Worked questions on a minibinder for a TusA family sulfurtransferase

The starting design is an 84-residue helical minibinder set against a largely helical face of a TusA family sulfurtransferase from Sphingobium sp.

Target: MTGVVPSSEDGTPVTVVDARGMRCPWPVLRAAKALREHQAVLIHTDDPRAEVELQALAQERAWAFTVRADGVFFVSRD

Starting design: QLAAMLNNKEINRRVKEMIKEYIRIHRKIMRIITTGTTTTTTTITTLITIAIRILIKAIRIYLDSPDALDDFDIDELEAEIEAD

Backbone model:
């Protein structure tokens, strides 16, 4: 089954990174690893510090950053 | 910068040490919160800012290293740090 979901947004393929149960900095490090090989990731995390770290990463790289839900963040290269 | 091309082992060590420094700063913050009765919000905010800057720089090095970190094992690093 193809796991890539073209969304109603841009049809950009999204890779899911599940980092729930991990403390910072592990969620942002796993997101960065996925972004080496994928254009967009959706990160699930429950550490309250993860949002500020993901936002800082996106700002450093000039990547897109969106909060999709509580504990669910979207980061995209270009 | 310079032609001081560090080998993959040196890049991996640098990234690991920066992540450990982030964790040390976080541990310092928690110690201040649990034991300090007079530490200002400014001091805690400064330490948080420093920790995030270190982490983002480590990630930049990780992302800009094209093949040195293919074998960089985030799971192994996490286990090493948590086990002491």
């Amino acid at each position: 089954m193809t796991g890539v979901v073209p969304s109603s947004e841009d049809g950009t393929p999204v890779t899911v990174v599940d980092a729930r149960g991990m403390r910072c900095p592990w969620p942002v490090l796993r997101a960065a690893k996925a972004l080496r090989e994928h254009q967009a990731v959706l990160i699930h995390t429950d550490d309250p510090r993860a949002e500020v770290e993901l936002q800082a990463l996106a700002q450093e790289r000039a990547w897109a950053f969106t909060v999709r839900a509580d504990g669910v963040f979207f980061v995209s290269r270009d | 910068q310079l032609a001081a091309m560090l080998n993959n082992k040196e890049i991996n060590r640098r990234v690991k040490e920066m992540i450990k420094e982030y964790i040390r700063i976080h541990r310092k913050i928690m110690r201040i919160i649990t034991t300090g009765t007079t530490t200002t919000t400014t001091t805690i905010t400064t330490l948080i800012t420093i920790a995030i800057r270190i982490l983002i720089k480590a990630i930049r090095i990780y992302l800009d290293s094209p093949d040195a970190l293919d074998d960089f094992d985030i799971d192994e690093l996490e286990a090493e740090i948590e086990a002491d």

The binder's first helix lies by target P25 and L29, with binder Y22 hydrogen-bonding to target E53. Its second helix lays I52, L55, I56, I59 and L63 across a mostly nonpolar patch that includes target V28, A56 and L57. Its third helix meets target R36, and its fourth covers target W26. Around the edge, binder R60, D64, D70, D75 and E78 form salt bridges.

All structures and binding outcomes here are computed, not measured. Each mutant is built on, and compared with, the best design so far, called the baseline. Mutations always refer to binder residues.

Is the mutant with I23→V, I56→L and Y62→W predicted to bind worse than the baseline?

Result: No, it is about equivalent, and the baseline stays. V23 only grazes target P25, and L56 keeps target A56 and L57 but loses E60. W62 gives up target R36 and lies against L29 and K33. New contacts, from binder I19 to target W26 and binder L69 to target R36, may offset these losses.

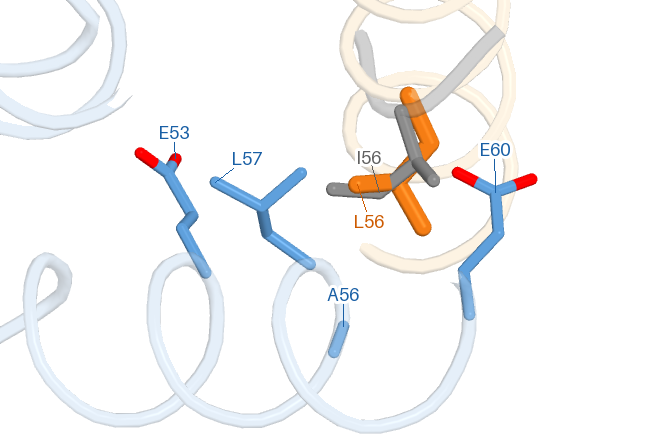
I56→L beside target A56, L57 and E60, with the old side chain gray, the new one orange and target residues blue. These views use one predicted model apiece and draw its polar contacts as dashes; the text goes by what most predictions agree on, which may be fewer bonds.

True or false: I19→W, D70→I and I74→V would boost predicted affinity.

Result: False; computed affinity falls, and the mutant is dropped. Bulky W19 trades target L29 for P25, V74 retains only target W26, and uncharged I70 cannot pair with target R36. Binder D75 and E78 also lose their salt bridges to target R30, with E78 turning to R23, so the cost may be spread widely.

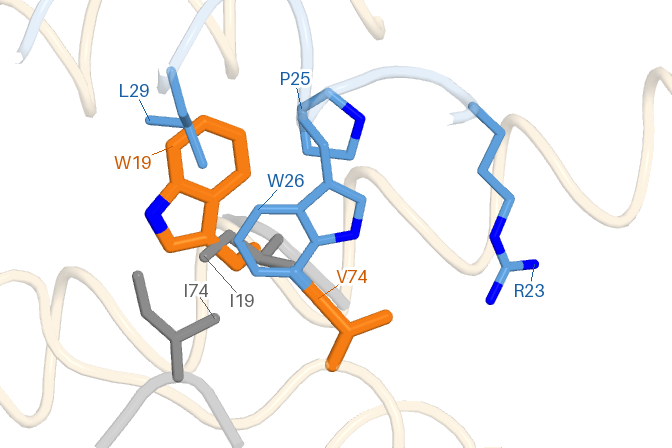
I74→V and I19→W near target P25, W26 and L29, with the old binder laid onto the new pose.

Could you tell me whether L69→G, L77→A and E78→R improve the modelled affinity?

Result: Yes, it improves, and all three mutations enter the baseline. Position 69 hardly meets target R36 in either form, and A77 has less contact with target W26 than leucine had. R78 forfeits the salt bridge to target R30 but lies against both M22 and W26, while binder I19 also gains W26. Arginine's long, flat-tipped side chain suits an aromatic neighbor, a plausible though unisolated source of the gain.

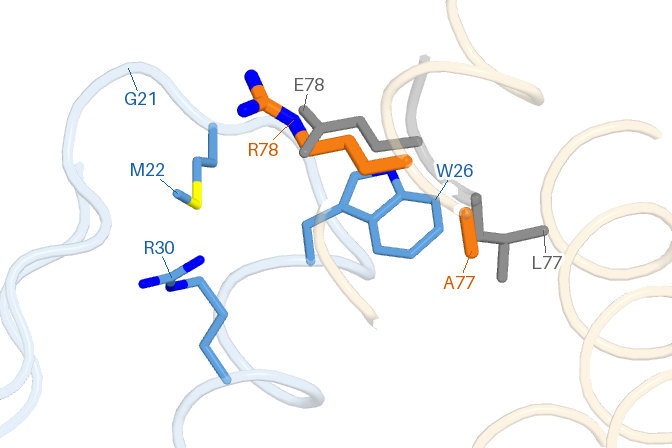
E78→R and L77→A near target M22, W26 and R30.

Is the combination of I19→V, Y22→F and S65→E neutral for predicted binding?

Result: No, it is strongly detrimental and is discarded. V19 keeps target W26 and L29, and position 65 stays marginal. F22 still rests against target C24 and P25 but, lacking a hydroxyl, loses the hydrogen bond to E53. Binder I59 and Y62 also part from target V28 and A32, so the hydroxyl need not be the whole explanation.

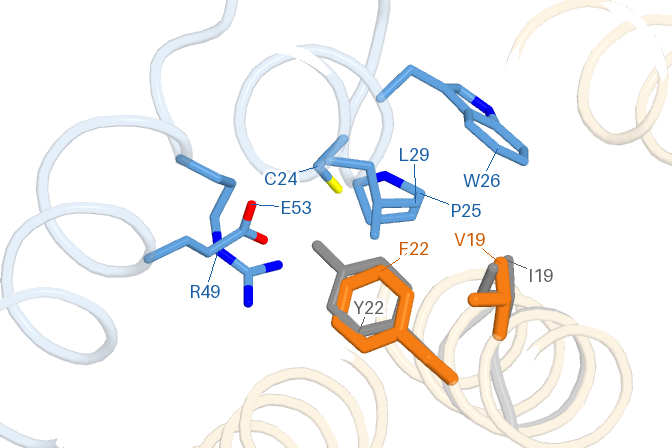
Y22→F and I19→V with target C24, P25, W26, L29 and E53.

How would you rate D70→I, R78→I and E82→Q for predicted binding?

Result: Harmful, most likely, so the baseline is unchanged. I70 again removes the salt bridge to target R36, and I78 reaches target W26 but not M22. Binder E82 had paired with target R23 and hydrogen-bonded to W26; Q82 keeps neither bond. Any of these losses could contribute.

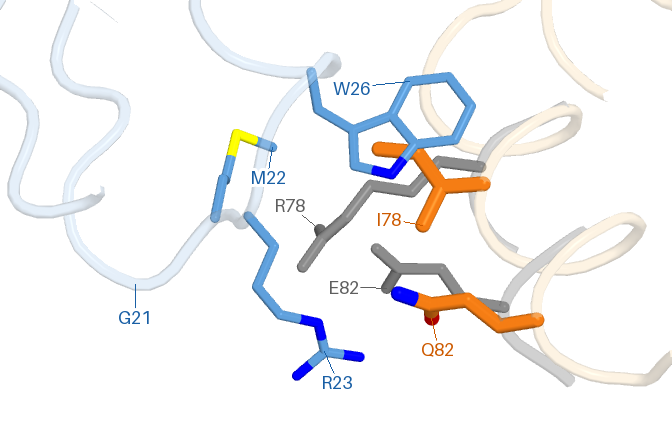
R78→I and E82→Q near target M22, R23 and W26.

Is predicted binding preserved, improved or reduced following G69→R, A77→V and R78→A?

Result: Reduced, and the mutations are not kept. R69 brings a positive charge up against target R36, and binder D70 loses its salt bridge there, which suggests an electrostatic cost. V77 adds little at target W26, and short A78 no longer reaches target M22.

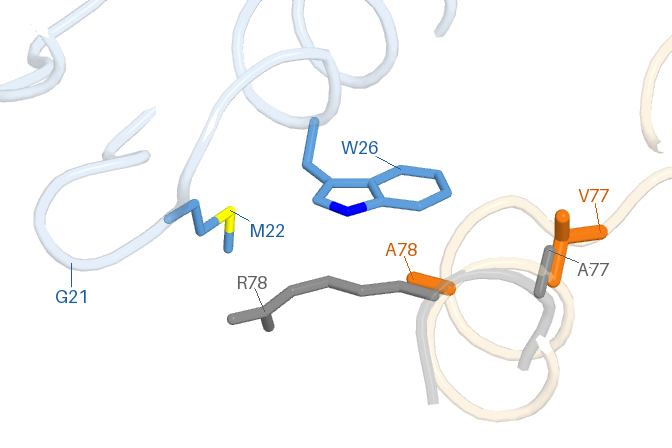
R78→A and A77→V near target M22 and W26.

Is the mutant with K9→R, I48→E and I74→V predicted to bind worse than the baseline?

Result: No, it is better, and it becomes the baseline. Positions 9 and 48 have no lasting target contact before or after. V74 lets go of target R30 but holds W26, L29 and K33. Binder I52 now also meets target E53 and A56, and binder D75 gains a salt bridge to target K33. The smaller side chain may let the helices settle closer, but I74→V also appears in an earlier losing mutant, so it cannot be credited alone.

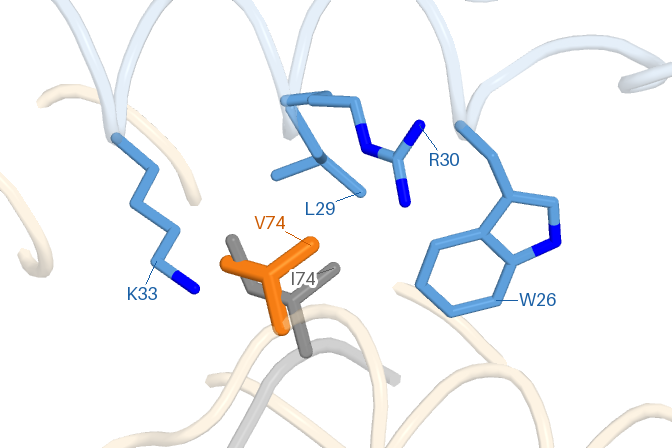
I74→V among target W26, L29, R30 and K33.

True or false: L55→F, D75→A and R78→Y would raise computed affinity.

Result: False; it falls sharply, and the baseline stands. F55 adds target L29 to leucine's contacts with P25, V28 and E53, but nearby binder I59 loses target V28, which hints at crowding. A75 gives up the salt bridges to target R30 and K33. Y78 keeps target M22 and W26.

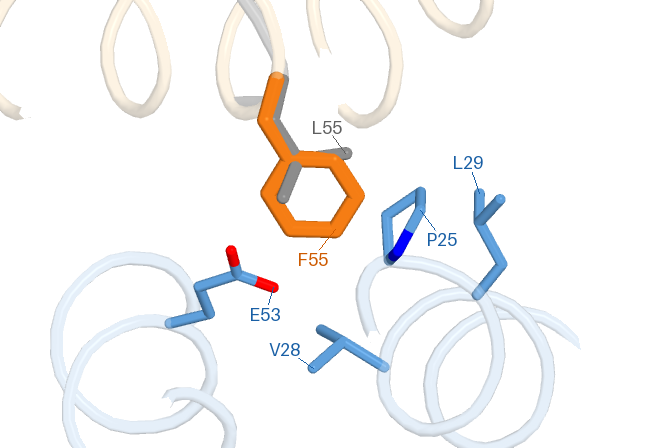
L55→F against target P25, V28, L29 and E53.

Would you kindly say whether I23→T, L55→A and V74→T improve predicted affinity?

Result: No, it drops a long way, and none is retained. T23 leaves target P25, while A55 loses target V28 and only brushes P25 and E53. T74 sets a hydroxyl beside target W26 and L29 and loses K33. Each mutation removes nonpolar surface, probably leaving the hydrophobic patch poorly covered.

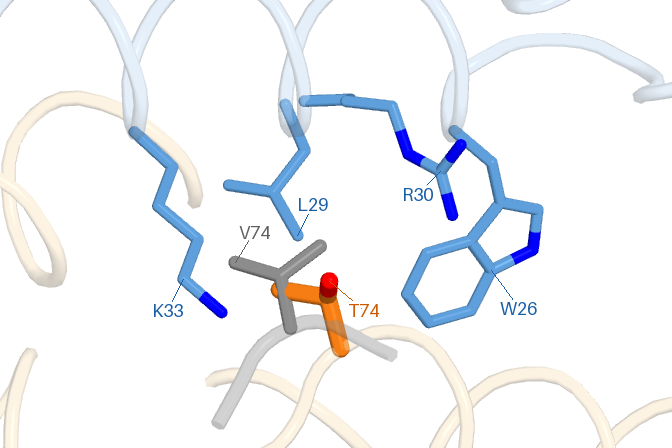
V74→T near target W26, L29, R30 and K33.

Are Y22→H, T34→R and R53→T, taken together, neutral for modelled binding?

Result: Yes, roughly neutral, and the baseline is not replaced. Binder positions 34 and 53 make no stable contact with the target. H22 keeps target P25 but loses C24 and the hydrogen bond to E53, while binder H26 picks up target C24. That hydrogen bond therefore looks dispensable, at least with a polar ring at position 22.

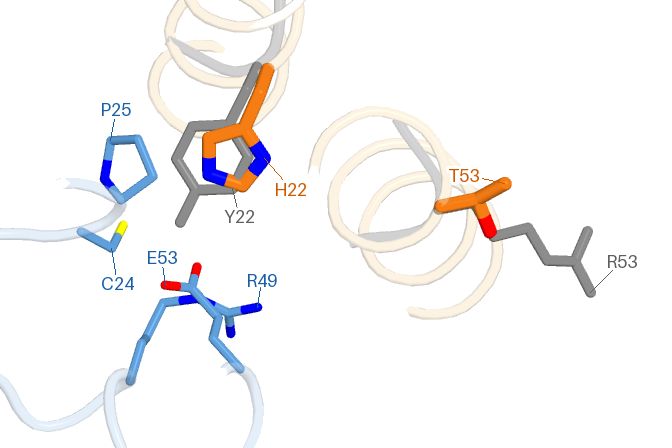
Y22→H and R53→T with target C24, P25, R49 and E53.

How would you rate I23→V, L55→H and A77→Q for computed binding?

Result: Very harmful, most likely, and the mutant is set aside. H55 keeps leucine's neighbors and even hydrogen-bonds to target E53, but burying a polar ring beside target P25 and V28 may cost more than the bond returns. Binder I52 loses target V52 and A56. V23 gains target W26, while Q77 and binder V74 draw away from it.

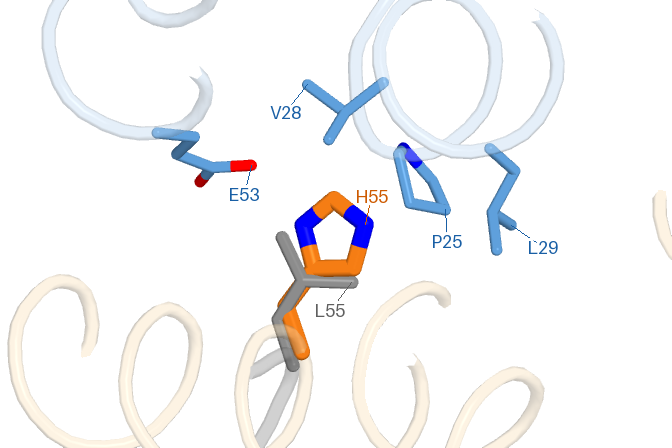
L55→H beside target P25, V28 and E53.

Following L55→W, D75→E and E82→V, is predicted binding preserved, improved or reduced?

Result: Greatly reduced, so the baseline remains. W55 spreads onto target A56 and L57, but binder I52, I56 and I59 lose target V52, L57 and V28 respectively. The large ring seems to displace its neighbors. E75 pairs with target R30 but not K33, and V82 cannot hydrogen-bond to target W26.

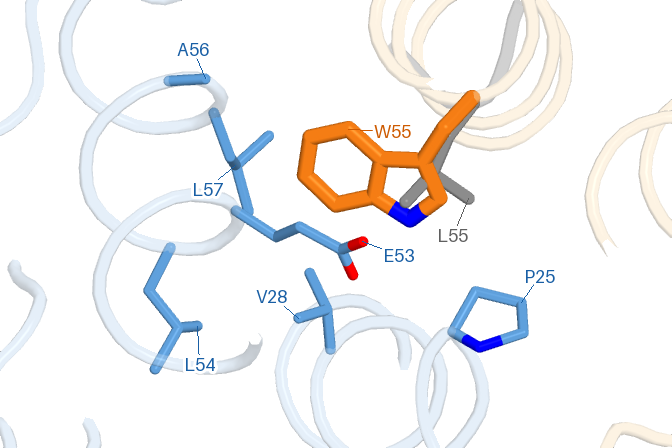
L55→W among target P25, V28, E53, A56 and L57.

Does the mutant with I19→E, A77→E and E82→S have weaker predicted binding than the baseline?

Result: Yes, far weaker, and it is rejected. It cannot be placed reliably on the target, so its contacts are unknown. In the baseline all three positions touch target W26, and I19 also meets L29. Putting carboxylates against this nonpolar surface is a plausible cause, but only a guess.

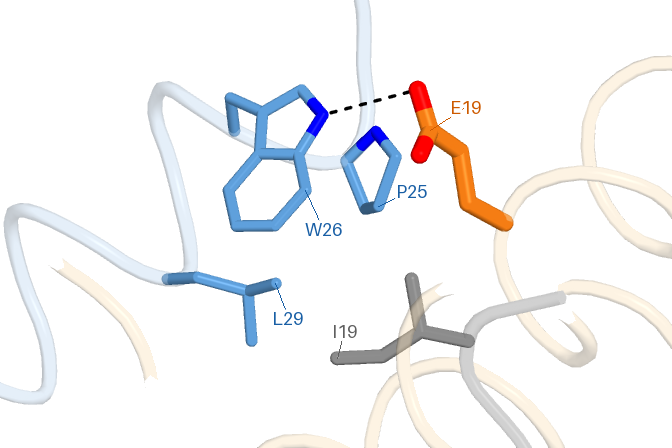
I19→E near target P25, W26 and L29.

True or false: Y22→L, I59→M and R60→H would strengthen predicted binding.

Result: False; it weakens, and the baseline is kept. L22 holds target C24 and P25 but not E53. M59 meets target V28, L29 and L57, just as isoleucine does. H60 exchanges the salt bridge to target E60 for a hydrogen bond to R61, and binder L55 slips off target P25. A new salt bridge from binder E48 to target R49 evidently does not compensate.

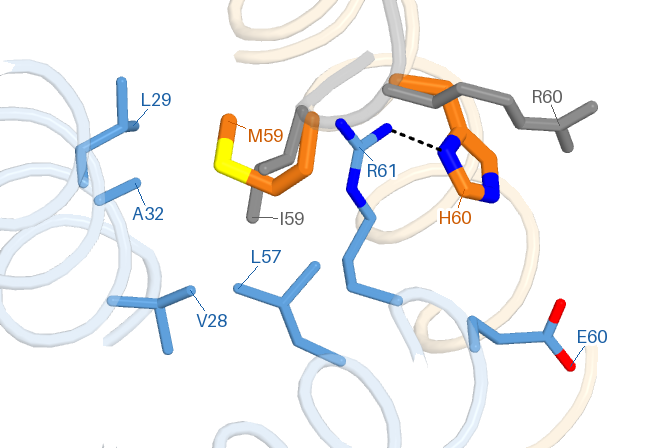
I59→M and R60→H near target V28, L29, L57, E60 and R61.

May I ask whether Y22→F, R60→F and E82→L improve computed affinity?

Result: No, it drops, and nothing is carried forward. F60 lies against target L57, E60, R61 and W63 but has no charge to pair with E60. F22 loses target E53, and L82 loses target W26. Added nonpolar contact does not appear to repay the polar bonds given up.

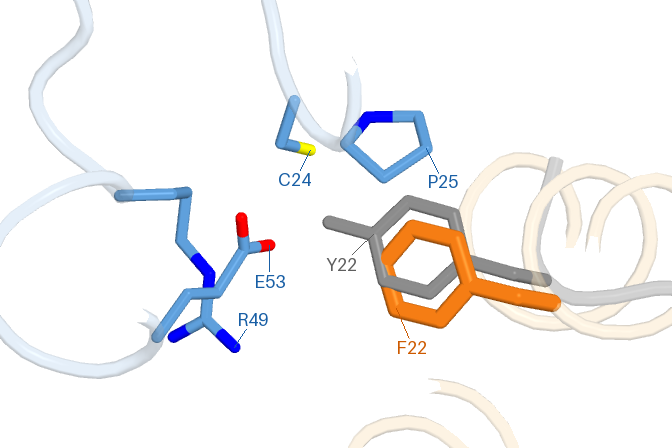
Y22→F near target C24, P25 and E53.

Is the set Y22→F, V74→L and I81→W a neutral change for predicted binding?

Result: No, it is heavily detrimental and is left behind. F22 again lacks the bond to target E53. W81 stays against target W26, but L74 and binder I19 both lose it, and binder D70 loses its salt bridge to target R36. Extra bulk in the fourth helix may disturb the fit around W26.

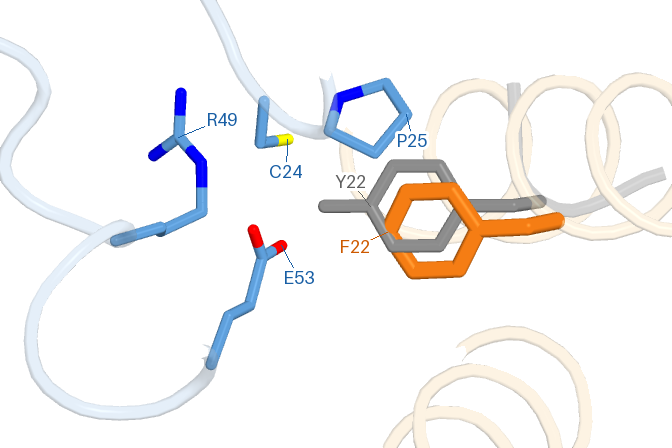
Y22→F with target C24, P25, R49 and E53.

What rating do L55→M, D64→T and V74→Q earn for modelled binding?

Result: Very harmful, most likely, and the baseline holds. M55 has the same partners as leucine, so the contacts reveal no fault there. T64 loses the salt bridge to target R61. Q74 hydrogen-bonds to the backbone of target L29 and touches R30 but abandons W26 and K33, suggesting a poor match for a polar group. Binder D70 also comes close to the like-charged target E37.

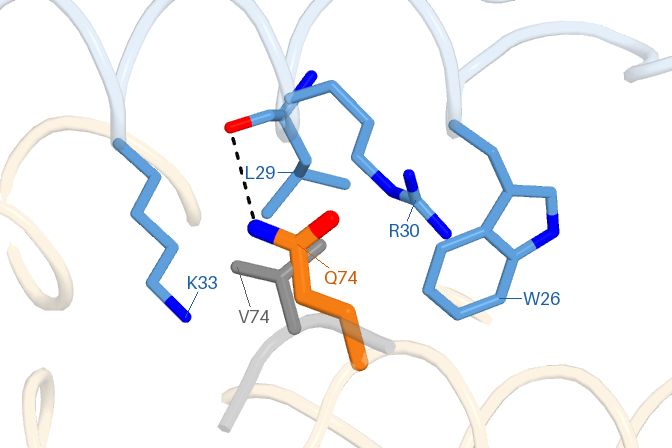
V74→Q among target W26, L29, R30 and K33.

With H26→F, L63→D and P66→E, is predicted binding preserved, improved or reduced?

Result: Reduced, and these mutations are not adopted. F26 touches target R49 but cannot hydrogen-bond to it. D63 forms salt bridges with target R36 and R61, and E66 also pairs with R36, yet leucine's contact with target A32 and W63 is gone. Exposed salt bridges are probably poor compensation for that hydrophobic packing.

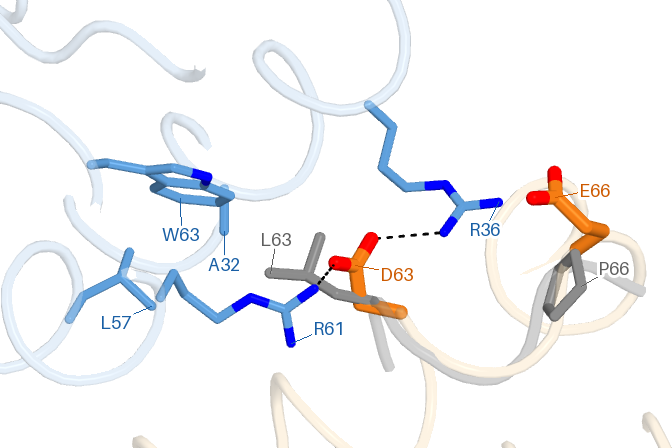
L63→D and P66→E near target A32, R36, R61 and W63.

The best design overall carries K9→R, I48→E, L69→G, I74→V, L77→A and E78→R. It is predicted to bind far better than the starting design, and its interface is modelled with confidence.

Final design: QLAAMLNNREINRRVKEMIKEYIRIHRKIMRIITTGTTTTTTTITTLETIAIRILIKAIRIYLDSPDAGDDFDVDEARAEIEAD

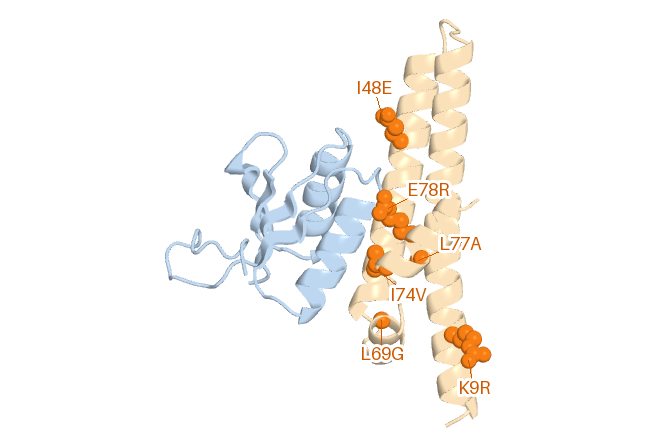
The final complex, with the target pale blue, the binder pale orange and side chains that differ from the start as orange spheres.

Because the mutations come in groups, preferences at single positions are inferences. The predictions favor a medium-sized aliphatic core on the second helix, made of binder I52, L55, I56, I59 and L63. Leucine at 55, facing target P25, V28 and E53, is the clearest case: every mutant that replaces it fares far worse. Around target W26 and L29, they favor nonpolar I19 and I81, compact V74 and A77, a long R78 reaching target M22, and E82 as a hydrogen-bond partner. At binder position 22, tyrosine or histidine fares better than phenylalanine or leucine.

At the edge, the predictions favor complementary charges: binder D70 for target R36, D75 for target R30 and K33, D64 for target R61, and R60 for target E60. They argue against bulky rings crowded into the core, polar or charged groups in place of nonpolar residues at binder 19, 55, 63 and 74, and a positive charge beside target R36.